Mutating a minibinder against the methyltransferase RsmD

The target is 16S rRNA (guanine(966)-N(2))-methyltransferase RsmD from the Bacteroidota/Chlorobiota group.

Target sequence: MGTRATASLRIIAGTFKGKSIPAATSQNVRPTSDRTKEAIFSYLDARYVWDGHTVLDLFAGTGNLGLEALSRGVSSVDFVEAETDVVKRLYSTCHTFGIESQVRIHNVDVATFLEQCSQAFDFILADPPYDWPLIPELPSIILDGNLLLDGGTFILEHDRRHSFDEHPQCVRSKPYGRTIVSIFEP

Starting binder sequence: SILEEAVEKSGLDPARGVPITNKDGTESVMPAVTPEGEEEPYYVQFDPENPDVYSIYTKDGELVLEKQ

A model of the two together, with the target as the first chain:
Amino acid sequence: MGTRATASLRIIAGTFKGKSIPAATSQNVRPTSDRTKEAIFSYLDARYVWDGHTVLDLFAGTGNLGLEALSRGVSSVDFVEAETDVVKRLYSTCHTFGIESQVRIHNVDVATFLEQCSQAFDFILADPPYDWPLIPELPSIILDGNLLLDGGTFILEHDRRHSFDEHPQCVRSKPYGRTIVSIFEP
Amino acid sequence: SILEEAVEKSGLDPARGVPITNKDGTESVMPAVTPEGEEEPYYVQFDPENPDVYSIYTKDGELVLEKQ
């Protein structure tokens, strides 16, 4: 609850602009910076009209990325989050935002979710812990698994331990501070 | 308790809310209730097979009551 972290996560643009996203302070949690979040959504805004599009927010955490997408006008977000306590807090956030009809939460680890998922999405957003072991494989899992709708986009935040510059479906990879945002298209 | 009374009085719709797919594959929601005189909601998770069994959480996800 907005304690010593005081780095409140806030919606940057859209219907919920300026609204606070509750975050519990955690020694292992790294929030996406406003700079990085704006870069992601500026890329998508340049290419898409938001209405009618669906989002999968892998490694949801506080819901920072998925909530921003909803604010900008996407039709729905599926959140994936393994930690039950984090799911409970995310639920409360979604209730406070008044978005119950646009959201589903999957309390499951990302690898298990991806093995079982038969639904496809327009945008898939992933901000894994930097040491998550499947980061190198994740773009291929997404793209070969038919999880993106036609014309869809997968966006992955990672650090410099990984590079996707030579991945045939990586269309853009740019650093924002210590975070690299790599973007993939089918 | 005050929380149990709030749940009984509110006529909660167990189907209303953000759908959660739980680790065991079941689906649930957590309808919100605000007890009389309070300003913040609590969230109620009902057992899928027995509505007399439920858990109540704060807005921060803290478990505050389990009813068996």
């Amino acid at each position: 609850m907005g304690t010593r972290a005081t780095a409140s996560l806030r919606i940057i643009a859209g219907t919920f602009k300026g609204k606070s996203i509750p975050a519990a302070t955690s020694q292992n949690v790294r929030p996406t910076s406003d700079r990085t979040k704006e870069a992601i959504f500026s890329y998508l805004d340049a290419r898409y009209v938001w209405d009618g599009h669906t989002v999968l927010d892998l490694f949801a955490g506080t819901g920072n990325l998925g909530l921003e997408a909803l604010s900008r006008g996407v039709s729905s977000v599926d959140f994936v989050e393994a930690e039950t306590d984090v799911v409970k807090r995310l639920y409360s956030t979604c209730h406070t935002f008044g978005i119950e009809s646009q959201v589903r939460i999957h309390n499951v680890d990302v690898a298990t979710f991806l093995e079982q998922c038969s639904q496809a999405f327009d945008f898939i957003l992933a901000d894994p812990p930097y040491d998550w072991p499947l980061i190198p494989e994740l773009p291929s899992i997404i793209l070969d698994g038919n999880l993106l709708l036609d014309g869809g986009t997968f966006i992955l935040e990672h650090d410099r331990r990984h590079s996707f510059d030579e991945h045939p479906q990586c269309v853009r990879s740019k650093p924002y501070g210590r975070t690299i945002v790599s973007i993939f298209e089918p | 308790s005050i929380l149990e009374e709030a749940v009984e009085k509110s006529g909660l719709d167990p189907a209303r809310g953000v759908p959660i797919t739980n680790k065991d594959g079941t689906e649930s929601v957590m309808p919100a209730v605000t007890p009389e005189g309070e300003e913040e909601p609590y969230y109620v998770q009902f057992d899928p097979e027995n509505p007399d069994v439920y858990s109540i959480y704060t807005k921060d996800g803290e478990l505050v009551l389990e009813k068996q």

Every structure and every effect on binding described here is a computed prediction, not a measurement.

1. Q: In the starting binder, the first baseline, Val18 rests against target Tyr91, Glu100, Val103 and Ile105, Tyr43 hydrogen-bonds to target Ser92 and His95, and Asp60 grazes target Arg89. What follows from mutating valine 18 to isoleucine, tyrosine 43 to aspartate and aspartate 60 to tyrosine? A: The modelled interaction gets far weaker, with no reliable placement of the binder. Losing the Tyr43 ring is one plausible cause.

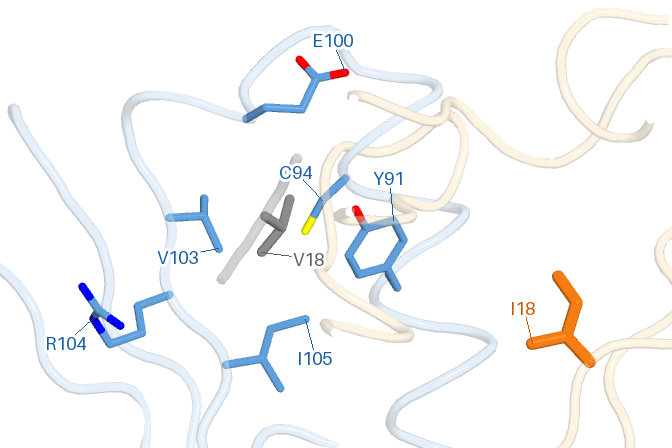
Valine 18 to isoleucine, overlaid on the baseline pose near target Tyr91 and Ile105, with the old side chain gray, the new one orange and target residues blue. Each close-up shows one of several predicted models, with close polar atoms joined by dashes; the description keeps to bonds found in a majority of the models.

2. Q: Binder Val18 and Asp60 sit as before, and Glu27 forms a salt bridge with target Arg104. What about valine 18 to methionine, glutamate 27 to aspartate and aspartate 60 to glutamate? A: The predicted effect is positive, and all three enter the baseline. Met18 reaches target Cys94 instead of Ile105, Asp27 keeps the bridge, and binder Thr21 gains contacts with target Arg104 and His106. These may outweigh a hydrogen bond lost between binder Lys23 and target Ala82.

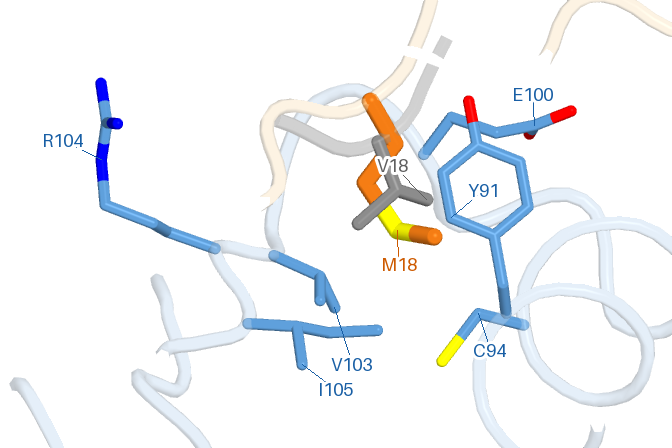
Valine 18 to methionine, among target Tyr91, Cys94, Glu100 and Val103.

3. Q: Binder Ile20 lies against target Val87 and Tyr91, Asn22 brushes target Asn107, and the Lys59 backbone hydrogen-bonds to target Ser92. How do isoleucine 20 to tryptophan, asparagine 22 to serine and lysine 59 to asparagine fare? A: The predicted effect is strongly negative, leaving the binder's position uncertain. Tryptophan may be too bulky beside the target helix.

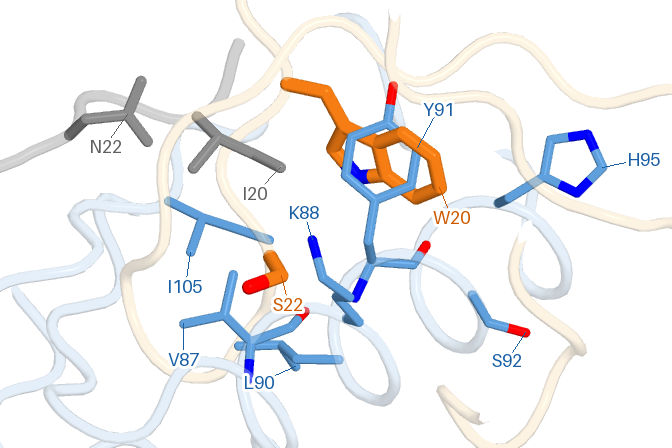
Isoleucine 20 to tryptophan and asparagine 22 to serine, overlaid on the baseline pose near target Val87 and Tyr91.

4. Q: Binder Met18 and Tyr43 both touch target Tyr91, while Glu60 skims target Arg89. What comes of methionine 18 to phenylalanine, tyrosine 43 to phenylalanine and glutamate 60 to leucine? A: A much weaker modelled interaction results, without a dependable complex. A rigid ring may crowd position 18, or the hydrogen-bonding hydroxyl of Tyr43 may be missed.

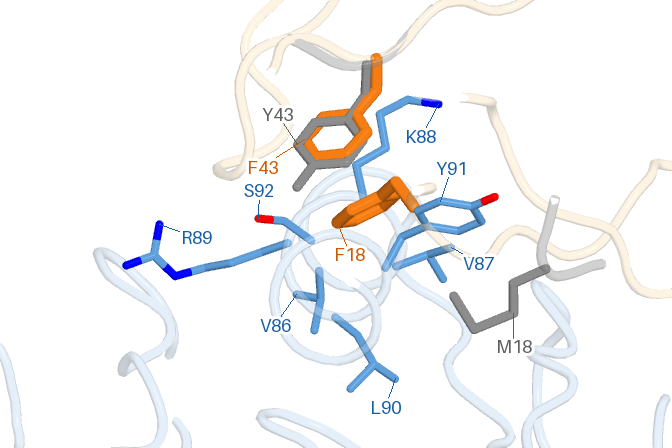
Methionine 18 and tyrosine 43 to phenylalanine, overlaid on the baseline pose near target Tyr91 and Ser92.

5. Q: Binder Pro19 touches target Arg104 and pairs backbones with target Ile105, while Ile20 and Tyr43 meet target Tyr91. What happens with proline 19 to tryptophan, isoleucine 20 to serine and tyrosine 43 to serine? A: The modelled interaction weakens sharply, and no clear docking emerges. Small polar serines probably cover the target helix poorly.

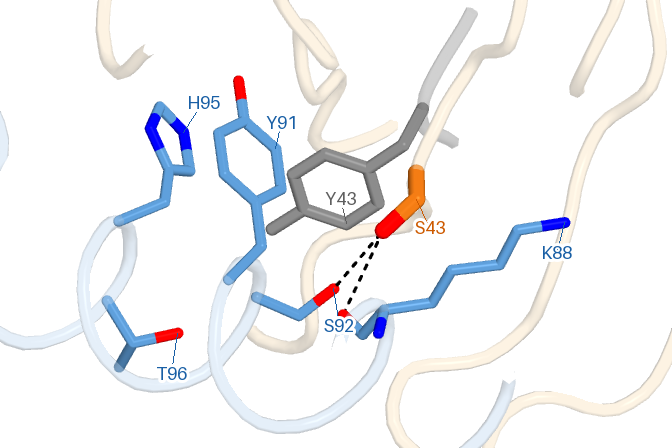
Tyrosine 43 to serine, beside target Tyr91, Ser92 and His95.

6. Q: Arg16, in a binder loop, has no lasting target contact. What does arginine 16 to serine do? A: The predicted effect is about neutral, so the baseline stays. Ser16 also makes no steady contact, which likely explains this, although binder Tyr43 loses its hydrogen bond to target Ser92.

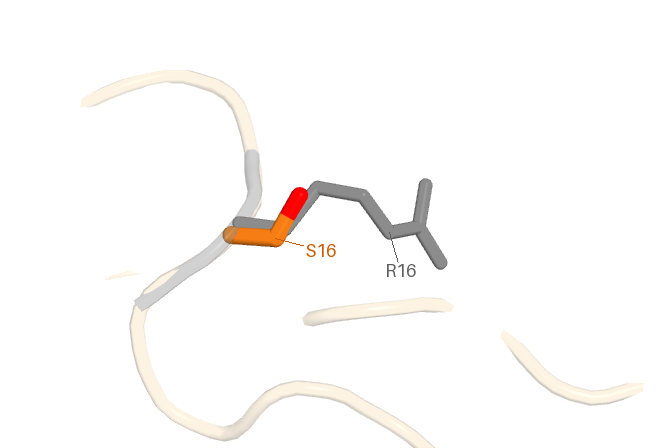
Arginine 16 to serine, with no target residue close enough to draw.

7. Q: Binder Asp27 pairs with target Arg104, and the loop residues Lys59 and Glu60 meet target Ser92 and Arg89. What about aspartate 27 to asparagine, lysine 59 to methionine and glutamate 60 to aspartate? A: The predicted effect is large and negative. With no trustworthy arrangement to inspect, contacts cannot show whether either lost charge is responsible.

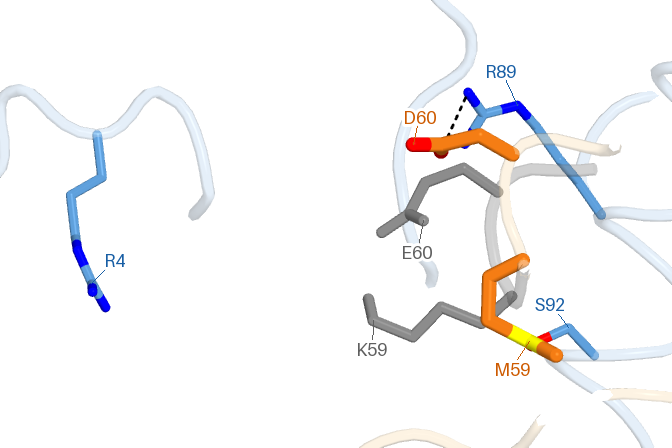
Lysine 59 to methionine and glutamate 60 to aspartate, near target Arg89 and Ser92.

8. Q: Binder Pro31 grazes target Tyr91, while Gln45 and the Lys59 backbone hydrogen-bond to target Lys88 and Ser92, respectively. How do proline 31 to arginine, glutamine 45 to threonine and lysine 59 to leucine fare? A: The modelled interaction gets much weaker. Both bonds disappear, and binder Ile20 shifts from target Val87 and Tyr91 to Ile105. Threonine is probably too short to reach target Lys88.

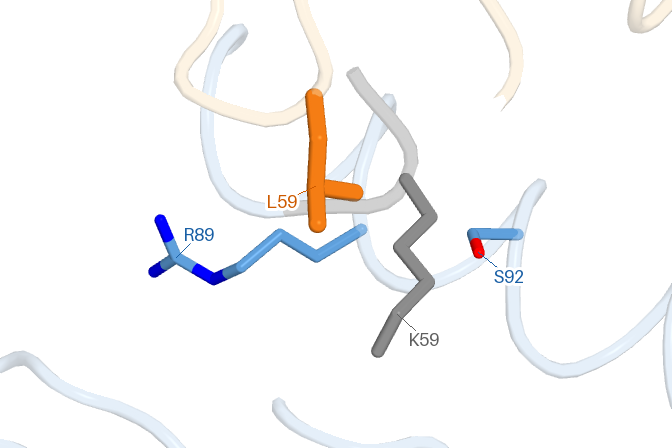
Lysine 59 to leucine, beside target Arg89 and Ser92.

9. Q: Binder Ile20 and Met30 together cover target Val87, Lys88 and Tyr91, with Glu60 just reaching target Arg89. What follows from isoleucine 20 to leucine, methionine 30 to glutamate and glutamate 60 to glutamine? A: The predicted effect is heavily negative, and the binder finds no definite position. Burying a charge against target Tyr91 may be costly.

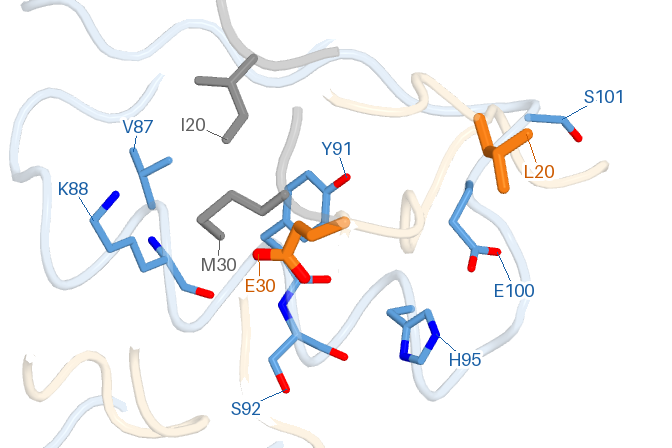
Methionine 30 to glutamate and isoleucine 20 to leucine, overlaid on the baseline pose near target Val87, Lys88 and Tyr91.

10. Q: Binder Lys23 meets target Asn107 and Val108, Asp27 bridges to target Arg104, and Tyr57 leans on target Lys88. What comes of lysine 23 to methionine, aspartate 27 to serine and tyrosine 57 to tryptophan? A: The modelled interaction becomes far weaker. Met23 and Trp57 preserve the old contacts, but target Arg104 loses both the salt bridge and its hydrogen bond with binder Thr21, which may contribute.

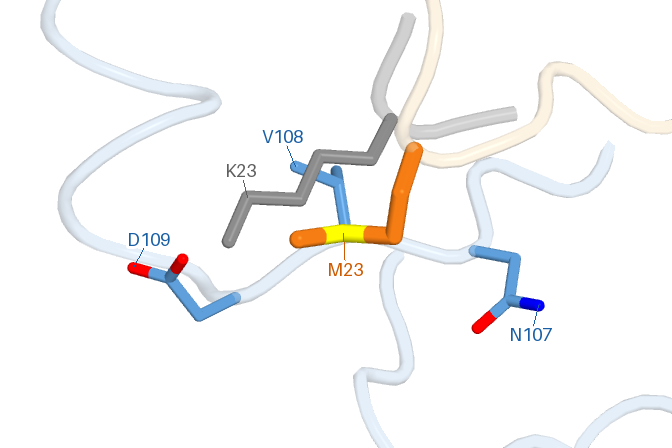
Lysine 23 to methionine, beside target Asn107 and Val108.

11. Q: Binder Ser10 has no steady partner, Ile20 contacts target Val87 and Tyr91, and Glu60 brushes target Arg89. What about serine 10 to tyrosine, isoleucine 20 to phenylalanine and glutamate 60 to aspartate? A: The predicted effect is strongly negative, with no credible docking. As in step 3, an aromatic ring may fit position 20 poorly.

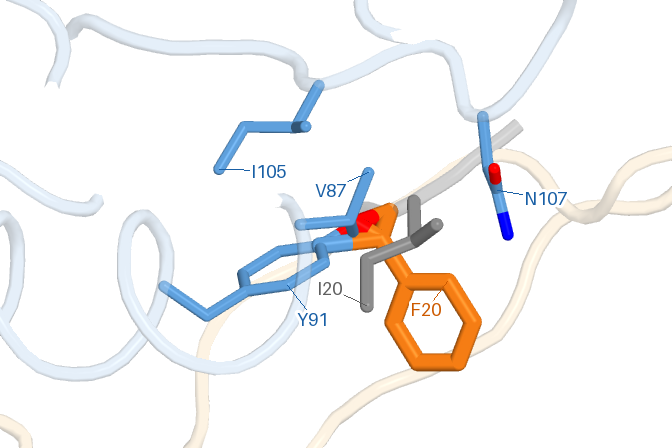
Isoleucine 20 to phenylalanine, among target Val87, Tyr91 and Ile105.

12. Q: Binder Lys23 pairs backbones with target Asn107, Ala32 touches target His95, and Tyr57 rests on target Lys88. What happens with lysine 23 to methionine, alanine 32 to asparagine and tyrosine 57 to aspartate? A: The modelled interaction weakens greatly, and the complex is poorly defined. Crowding at position 32 or losing the ring at 57 could be responsible.

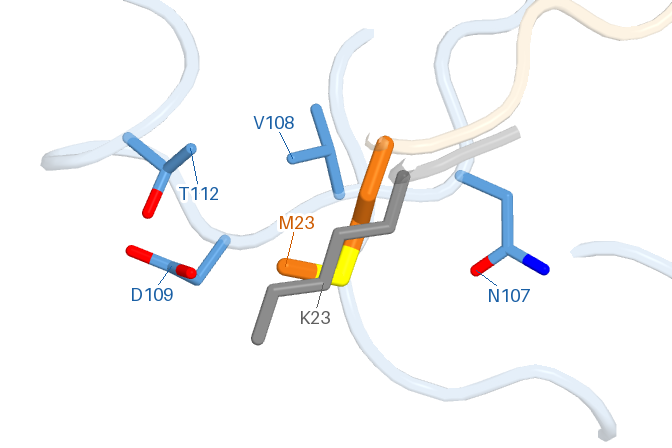
Lysine 23 to methionine, near target Asn107, Val108 and Thr112.

13. Q: Ala32, on the binder's second strand, sits against target His95. What does alanine 32 to isoleucine do alone? A: Its predicted effect is large and negative, and the binder cannot be placed reliably. The space beside target His95 probably fits a methyl group but not a branched side chain.

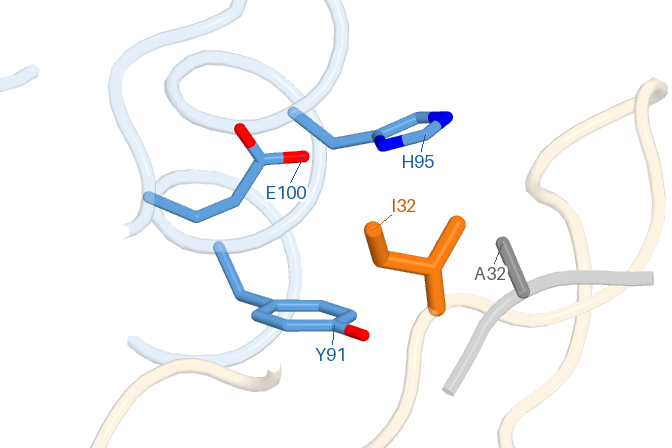
Alanine 32 to isoleucine, beside target Tyr91, His95 and Glu100.

14. Q: Binder Gly11 lacks lasting contacts, Met18 meets target Tyr91, Cys94, Glu100 and Val103, and Pro31 skims target Tyr91. How do glycine 11 to lysine, methionine 18 to valine and proline 31 to valine fare? A: The modelled interaction gets stronger, and all three are carried forward. Val18 and binder Ile20 now touch target Ile105, the latter leaving target Val87 and Tyr91. Binder Thr21 and Lys23 gain hydrogen bonds to target His106 and Ala82, while the Asp27 salt bridge goes. Valine's preference for strands may help, but no mutation is tested alone.

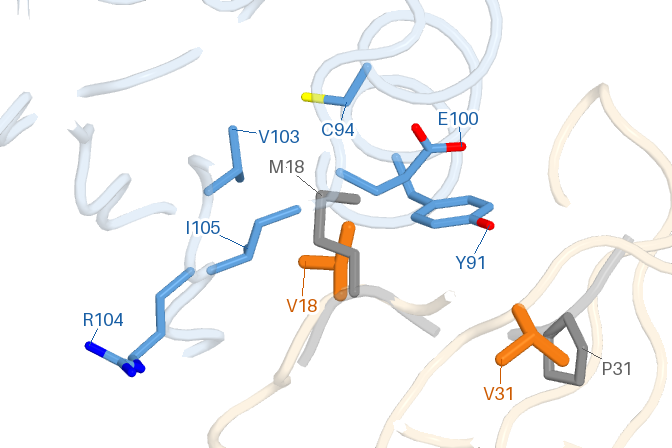
Methionine 18 and proline 31 to valine, near target Tyr91, Val103 and Ile105.

15. Q: Gly61, in a binder loop, only grazes target Lys88. What follows from glycine 61 to glutamine? A: The modelled interaction hardly changes, and the baseline stands. Gln61 lies against target Lys88 and Arg89, but binder Gln45 loses its bond to Lys88 and binder Ile20 leaves target Ile105, perhaps cancelling the gain.

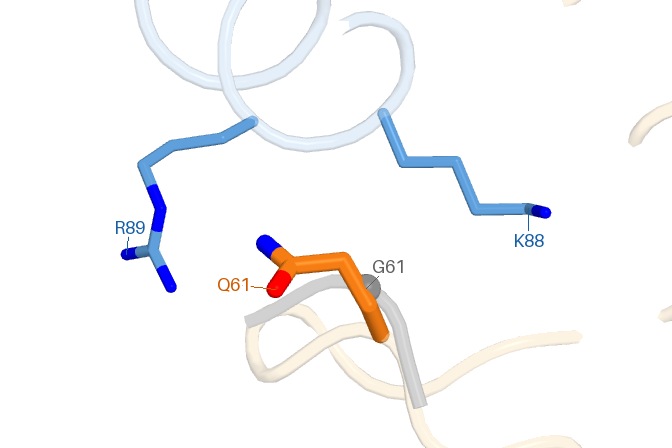
Glycine 61 to glutamine, beside target Lys88 and Arg89.

16. Q: Pro41, also in a binder loop, brushes target His95. What about proline 41 to leucine? A: The predicted effect is negligible, and the mutation is not kept. Leucine makes the same faint contact, suggesting a peripheral position.

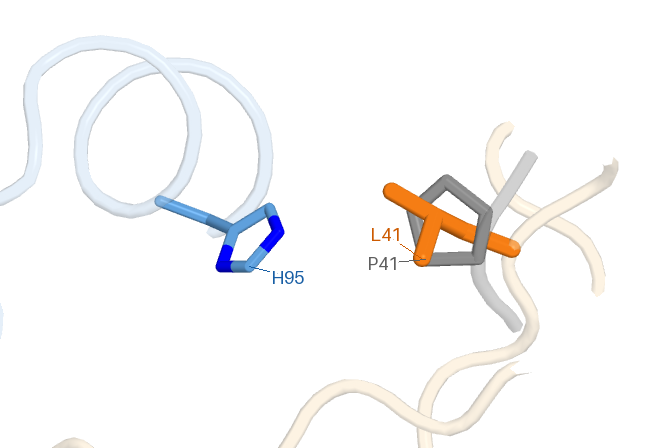
Proline 41 to leucine, near target His95.

17. Q: Binder Gly61 still makes only glancing contact with target Lys88. What does glycine 61 to valine do? A: A stronger modelled interaction makes this the baseline. Val61 settles against target Lys88, and binder Ile20 moves from target Ile105 to Val87, while binder Thr21 and Met30 lose packing against target His106 and Lys88. Compact valine probably covers the lysine's hydrocarbon stem without displacing binder Gln45, unlike glutamine.

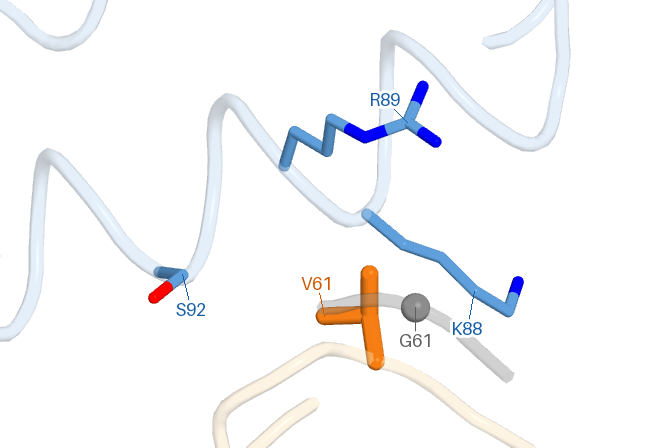
Glycine 61 to valine, near target Lys88, Arg89 and Ser92.

18. Q: Binder Thr21 hydrogen-bonds to target Ile105, His106 and Asn107, Lys23 bonds to target Ala82 and Asn107, and Tyr43 covers target Tyr91, Ser92 and His95. What comes of threonine 21 to leucine, lysine 23 to glutamine and tyrosine 43 to threonine? A: The predicted effect is strongly negative. Leu21 keeps the backbone pairing but loses the bond to target His106, Gln23 shifts to target Val108 and Thr112, and Thr43 retains only target Tyr91. Binder Gln45 and Val61 also release target Lys88. Lost hydrogen bonds and thinner helix coverage probably add up.

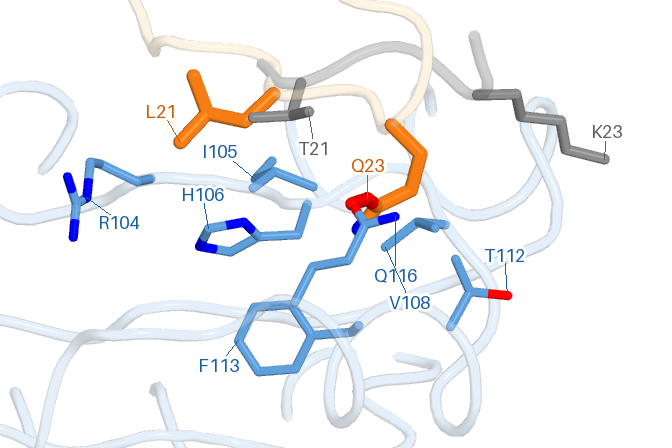
Threonine 21 to leucine and lysine 23 to glutamine, near target His106, Val108 and Thr112.

The best design comes from step 17, with a far stronger modelled interaction than the start. It carries glycine 11 to lysine, glutamate 27 to aspartate, proline 31 to valine, aspartate 60 to glutamate and glycine 61 to valine, with position 18 back at valine.

Final binder sequence: SILEEAVEKSKLDPARGVPITNKDGTDSVMVAVTPEGEEEPYYVQFDPENPDVYSIYTKEVELVLEKQ

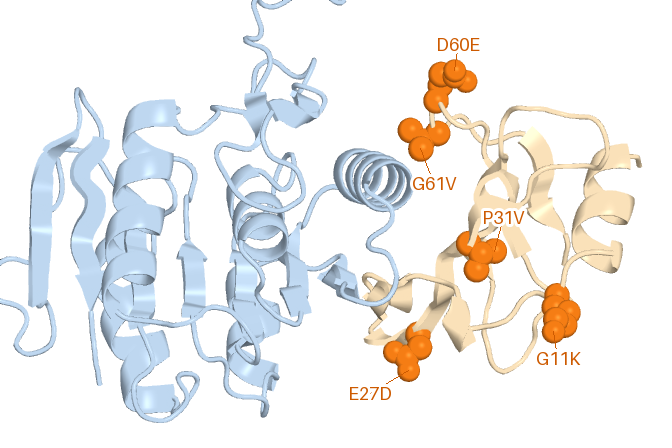
The final complex, with the target pale blue, the binder pale orange and side chains that differ from the start as orange spheres.

The predictions favor a binder whose Pro19, Thr21 and Lys23 pair backbones with the target strand at Ile105 and Asn107, supported by polar side chains at 21 and 23 that bond to target His106 and Ala82. They favor medium-sized nonpolar residues at binder positions 18, 20 and 30 around target Val87 and Tyr91, a small alanine at 32, and tyrosine at 43 across target Tyr91, Ser92 and His95. Target Lys88 is best served by a hydrogen bond from binder Gln45 and packing from Tyr57 and Val61. The salt bridge to target Arg104 appears dispensable in the later designs.

The clearest thing to avoid is bulk at binder position 32. Aromatic rings at 18 or 20, a negative charge at 30 and replacements of Tyr43 also look unfavorable, though each appears only alongside other mutations.